Client: What surface of the target does this binder cover?

Consultant: A mostly helical patch, with adjoining loops, on a bacterial 3-ketoacyl-acyl carrier protein reductase. All structures and outcomes here are computed predictions, not measurements.

Client: The target sequence is: MEFNLRERTALIVGPFTSTVQSLVMGLTQMGSDCVLLDFDNSASQRFCNQINDAREINPKFGRALGIKSPMKTAEDIKDAVGSAAHAFGSVDLFIDAQAYNKPNRYKIGDSIDYLDDEIQHNFKASVMLTHAVLNFLKNRKRGRILYLLNEVYPDPILAGSRGALVPFAQSLSKQVAEHNITVNVLKLGLTEEFILAMHPEAKSIKEAVENLKVKEPHLRITEPEKITNTVTYLVSQFGAAVNGQVISLS

The starting 92-residue minibinder is: GIDYAEVFEKLAKVPAGGLAAALRAALQEVLDDGDQSPLGRSAILFLEYLLELAEKMGPSELEPVRKLIKKAAKFMKWAKETDDPEPRYARQ

Predicted complex (target, then binder):
Amino acid sequence: MEFNLRERTALIVGPFTSTVQSLVMGLTQMGSDCVLLDFDNSASQRFCNQINDAREINPKFGRALGIKSPMKTAEDIKDAVGSAAHAFGSVDLFIDAQAYNKPNRYKIGDSIDYLDDEIQHNFKASVMLTHAVLNFLKNRKRGRILYLLNEVYPDPILAGSRGALVPFAQSLSKQVAEHNITVNVLKLGLTEEFILAMHPEAKSIKEAVENLKVKEPHLRITEPEKITNTVTYLVSQFGAAVNGQVISLS
Amino acid sequence: GIDYAEVFEKLAKVPAGGLAAALRAALQEVLDDGDQSPLGRSAILFLEYLLELAEKMGPSELEPVRKLIKKAAKFMKWAKETDDPEPRYARQ
């Protein structure tokens, strides 16, 4: 095994998708502890309980814990990051997995009273999370920050607000390099959860994928394990030279 | 592909005298399959650790290893059959 993440803690933020499930399984089998943070933790905590059973079989596996926060205020976010850091004693890896797989909501002529909430949810929350996490990464001299974005956002407000993390990450990467922290962006390509979100009429992910392949037979779907393989490399000691980059899996 | 739950269920029934050999054979089978997914890697890591334990403890002391094999079978069954909730975008 070339990669190991022993004595690391990953904070993973975002909806409980097949991507996050794959990330947690991959990171824990490499020895990293994982804290999963979202507004709801019922399914993620059940998953974490099963991951913790794997550690009973092989003690090299890391532990997992699901926590929840609304992440609506700076105080919510500071408290959530503090809880994550105290769960296993540290935070070394911050993975913002808020890929936001949703269709276009924006329409000409309609109210955009939701604009402030979108900017808060898609951008400011991630900046506030990053700010709080840096307090824990700075002194450990091995931090990894990774933002997961979709390749495409059909909604222009989502595209702009989430996309702002690209120049943010690039600028931050220069400031924190002296602390041996890397900051990168990974664009996920065409994921199963994105396809399902764009095809709500489909009965299942399998049906949605099959329908898409009939219409677009050359499209390549980015499988969760492929995302996991790239993430584990980037956040490992072998990813130390990769900083300030925007990497596309499409 | 390999049904990992079946692999561990079969191993749980192997007599003590053949358990280490069966674990080694199962490990080789999974390695030869080349599954790079997190589930396949979990199977490899479980088999490697269980084999190490079985060889360290010797055949007269294998019940703890058998208990862990049974847990591995349950883990693989859960992972195979799990249909955890779909992604949710909750805009409140």

Each step mutates the reference, the best binder so far. How would you classify F to Y at position 46? In helix 3, F46 rests against target A54, I57, N58 and F61.

Consultant: Predicted binding is greatly decreased. No reliable pose emerges; perhaps the site cannot accommodate the added hydroxyl.

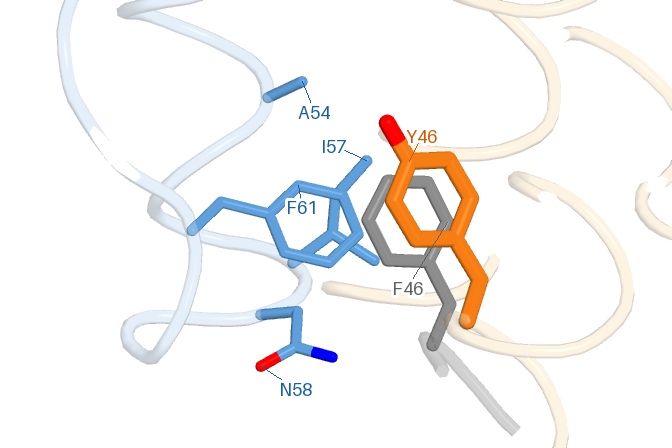
F to Y at position 46, with the old side chain gray, the new one orange, and target A54, I57, N58 and F61 blue. Each close-up shows one of several predicted models, with close polar atoms joined by dashes; a bond that most other predictions lack is treated as absent in the text.

Client: R91 touches target H121. With R to H at position 91, would the binder hold more firmly?

Consultant: No, about as firmly in the prediction, so R91 stays. Histidine finds no lasting partner, suggesting that contact matters little.

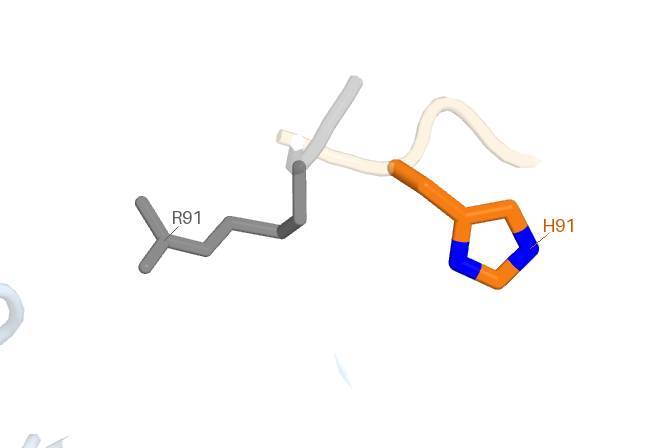
R to H at position 91, with the old binder overlaid on the new pose.

Client: Is P to N at position 38 likely to hurt? P38 meets target M25 and E225, and its backbone hydrogen-bonds to Q29.

Consultant: No, it is predicted to help, and joins the reference. Asparagine keeps the M25 and Q29 contacts and hydrogen-bonds to target S22, both side chain and backbone. Those bonds, impossible for proline's ring, probably explain the gain.

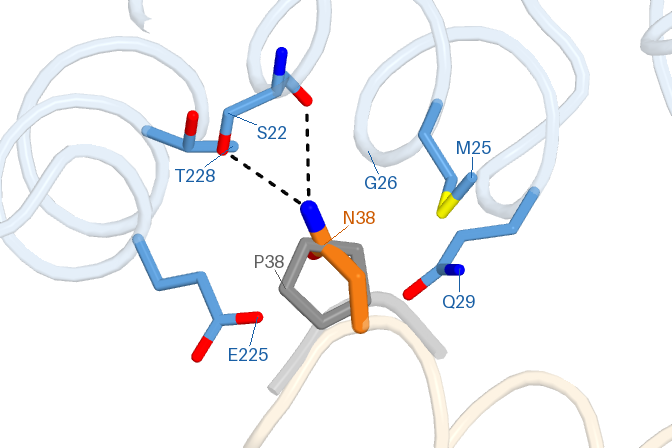
P to N at position 38, with target S22, M25, Q29 and E225.

Client: P87, in helix 5, has no stable target contact. Is binding better or worse after P to R at position 87?

Consultant: Better, as modelled, and R87 is carried forward. It has no stable contact either, but the pose shifts: binder E86 hydrogen-bonds to target K206, and binder R88 reaches target S18. The benefit may be indirect, from freeing the backbone.

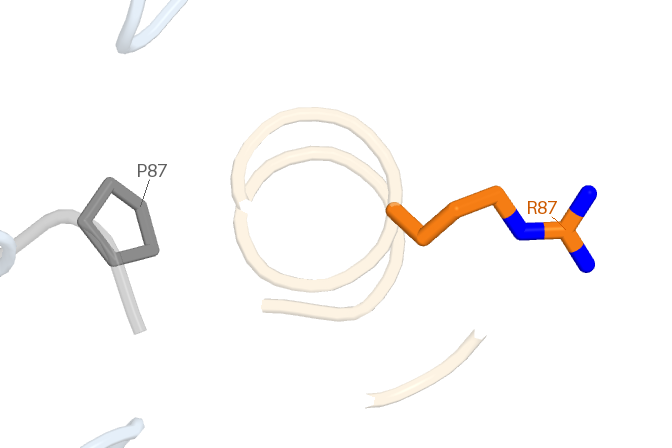
P to R at position 87, with the old binder overlaid on the new pose.

Client: Suppose a step combines L to F at position 45 and P to S at position 85. L45 contacts target Q29, N58 and F61, while P85 touches target I205. An upgrade?

Consultant: No, a predicted downgrade. F45 adds target M30, but S85 loses I205 and the binder shifts. Neither mutation can be blamed alone.

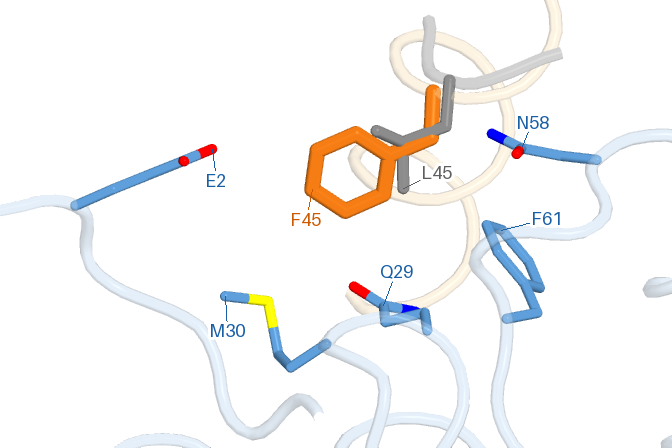
L to F at position 45, with target Q29, M30, N58 and F61.

Client: Would P to N at position 85 alone, replacing that I205 partner, bind weaker or stronger?

Consultant: Weaker, the predictions suggest. The pose moves, and contacts with target I205, K206, S18 and E192 are lost. Proline's rigidity may position this stretch of binder.

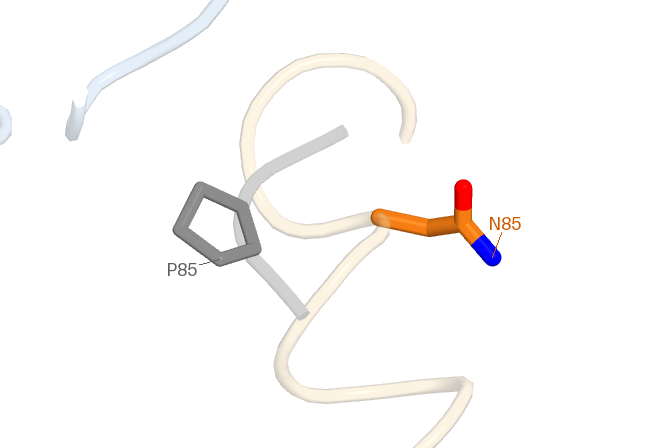
P to N at position 85, with the old binder overlaid on the new pose.

Client: Classify E to D at position 86. E86 lies against target K206 and hydrogen-bonds to its backbone.

Consultant: Expected binding is essentially unchanged, so E86 stays. Aspartate keeps both interactions, so the shorter acid apparently suffices.

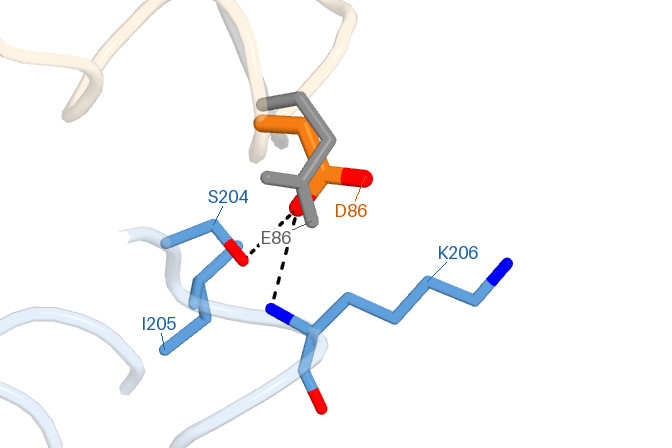
E to D at position 86, with target S204, I205 and K206.

Client: Y89 now sits on target L196 and I205. Would Y to L at position 89 give a firmer hold?

Consultant: No, the computed hold is similar, and Y89 remains. Leucine keeps both partners and adds target S204, so an aromatic ring seems unnecessary.

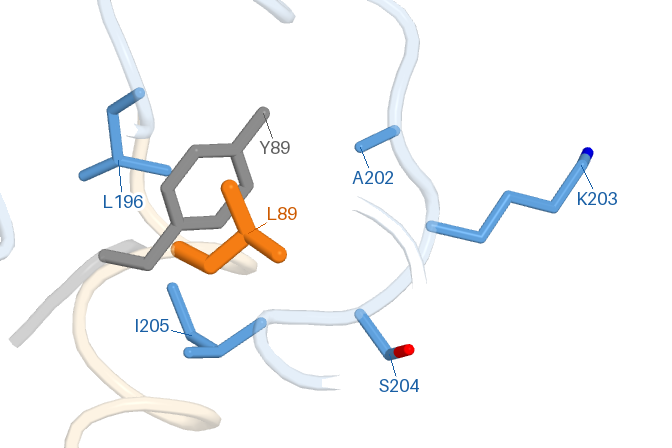
Y to L at position 89, with target L196, S204 and I205.

Client: Would F to Y at position 46 hurt on the present reference? F46 still meets target A54, I57, N58 and F61.

Consultant: Yes, it is predicted to hurt badly. Tyrosine keeps the others but loses A54. Its hydroxyl probably crowds the site or is costly to bury.

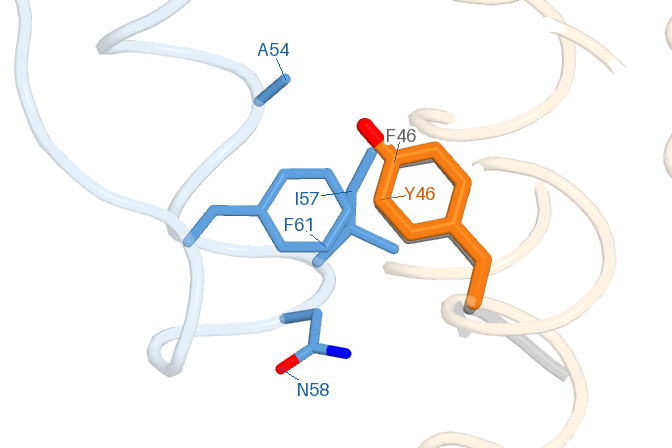
F to Y at position 46, with target A54, I57, N58 and F61.

Client: Better or worse after Y to W at position 89, where tyrosine touches target L196 and I205?

Consultant: Neither; predicted binding is similar, and the reference stands. Tryptophan reaches further, including target I195 and A208, and hydrogen-bonds to the backbone of A202. The contacts don't explain why this brings no gain.

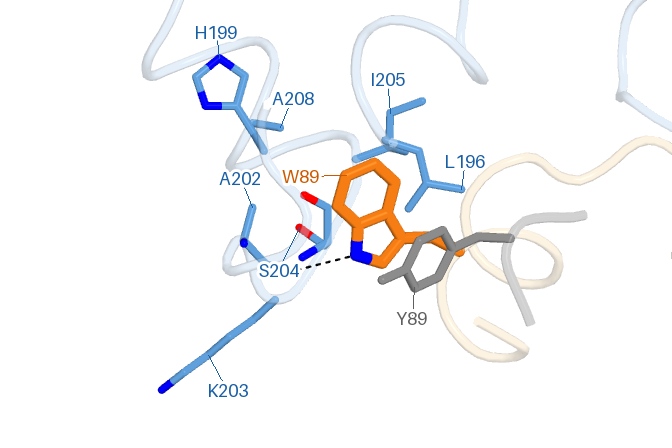
Y to W at position 89, with target L196, A202, I205 and A208.

Client: N38 hydrogen-bonds to target S22 and contacts M25, Q29 and E225. Would N to D at position 38 be an upgrade?

Consultant: No, a downgrade in the model. Aspartate keeps the S22 bond but loses E225, plausibly because the negative charges repel.

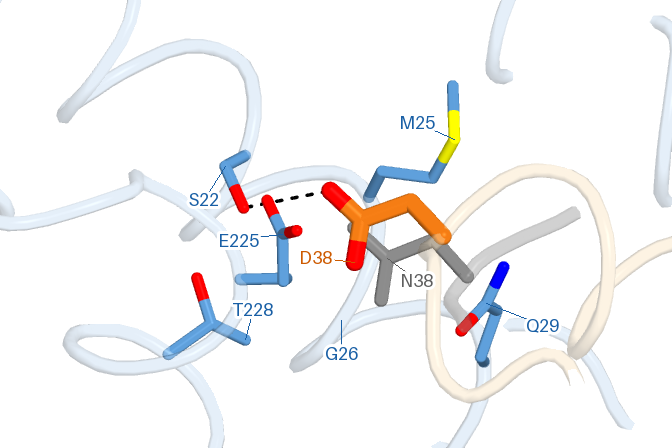
N to D at position 38, with target S22, M25, Q29 and E225.

Client: Weaker or stronger with P to H at position 85, where proline leans on target I205?

Consultant: Weaker, by prediction. Histidine finds no steady partner, and binder E86 loses its bond to target K206, again suggesting that proline supports its neighbours.

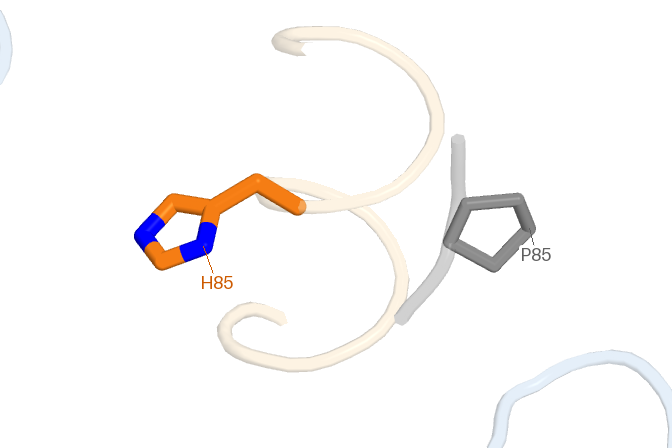
P to H at position 85, with the old binder overlaid on the new pose.

Client: Classify this step in helix 4: L to K at position 68 with D to F at position 83. L68 grazes target E56 and I57, and D83 lies near target E225.

Consultant: Predicted binding is increased, and both enter the reference. K68 touches I57 and hydrogen-bonds to the backbone of E56. F83 nestles against target Q21, S22, M25 and F47. Trading charge repulsion for hydrophobic packing could help, though the two mutations' shares are unknown.

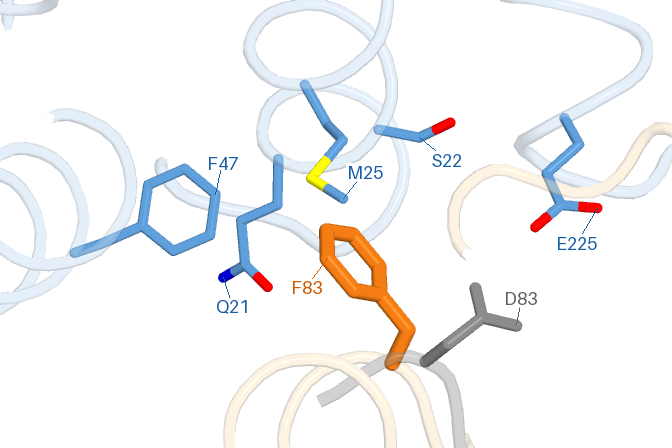
D to F at position 83, with target Q21, S22, M25, F47 and E225.

Client: Would E to Y at position 86 plus Y to N at position 89 hold more firmly? E86 bonds to target K206, and Y89 covers target E192, L196 and I205.

Consultant: No, about as firmly, as computed, so neither is kept. Y86 touches K206 without the hydrogen bond, and N89 has no stable contact. Both positions seem tolerant.

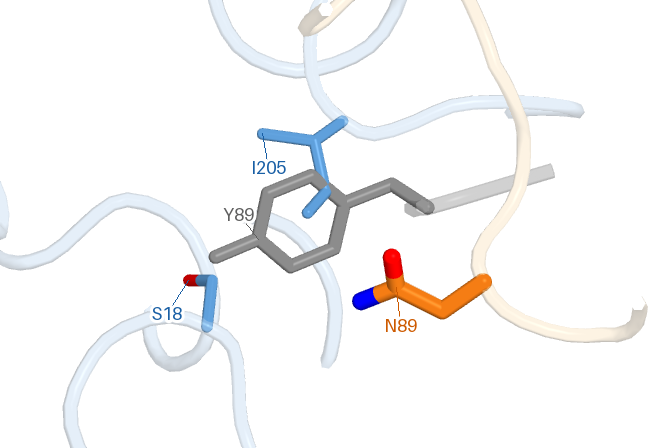
Y to N at position 89, with target S18 and I205 and the old binder overlaid on the new pose.

Client: Is F to A at position 46 with F to H at position 83 likely to hurt? F46 contacts target A54, I57, N58 and F61; F83 contacts target Q21, S22, M25 and F47.

Consultant: Yes, a large loss is predicted. The pose shifts, the alanine only brushes I57 and N58, and the histidine hardly reaches target E225. Lost hydrophobic packing is the likely cause, at either site or both.

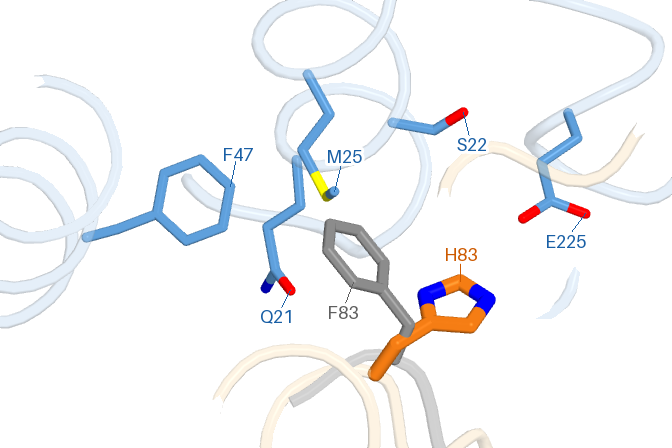
F to H at position 83, with target Q21, S22, M25, F47 and E225.

Client: Better or worse after K to I at position 68 and P to R at position 85? K68 contacts target E56 and I57, while P85 now only skims target E192 and I205.

Consultant: Neither; expected binding is similar, and the reference stays. I68 retains only I57, while R85 forms a salt bridge with E192. That bridge may offset losses, or proline may matter less in this reference.

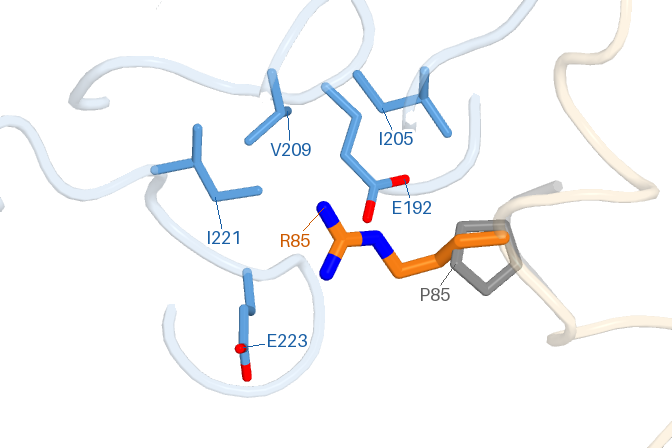
P to R at position 85, with target E192 and I205.

Client: Suppose we pair F to Y at position 75 with R to N at position 88. F75 touches target M25, A54 and I57; R88 touches target S18 and hydrogen-bonds to Q21. An upgrade?

Consultant: No, a wash in the predictions, so neither is kept. Y75 retains only A54, and N88 merely grazes target K203. The contacts don't explain why so little changes.

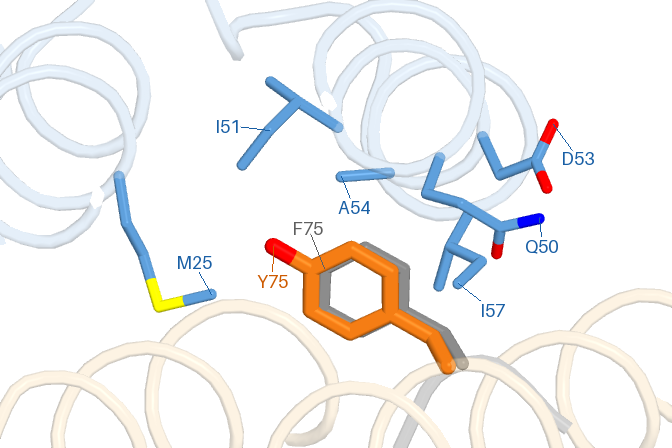
F to Y at position 75, with target M25, A54 and I57.

Client: Which design ranks best overall?

Consultant: The one carrying N38, K68, F83 and R87, predicted to bind far better than the start: GIDYAEVFEKLAKVPAGGLAAALRAALQEVLDDGDQSNLGRSAILFLEYLLELAEKMGPSELEPVRKKIKKAAKFMKWAKETFDPERRYARQ

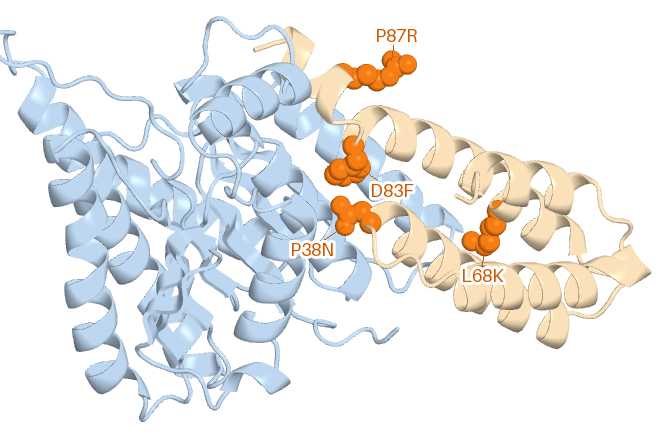
The final complex, with the target pale blue, the binder pale orange, and side chains differing from the start as orange spheres.

Client: What does this target want from a binder?

Consultant: The predictions favor phenylalanine at binder position 46, against target A54, I57, N58 and F61, and a neutral hydrogen-bonding asparagine at 38, facing target S22. Binder L45, F75 and W78 extend the hydrophobic face. They also favor binder F83, against target M25 and F47, together with binder K68, and arginine over proline at 87.

Binder positions 86, 89 and 91 appear permissive. The predictions argue against tyrosine at 46, a negative charge at 38, asparagine or histidine replacing proline at 85, and giving up the phenylalanines at 46 and 83 together.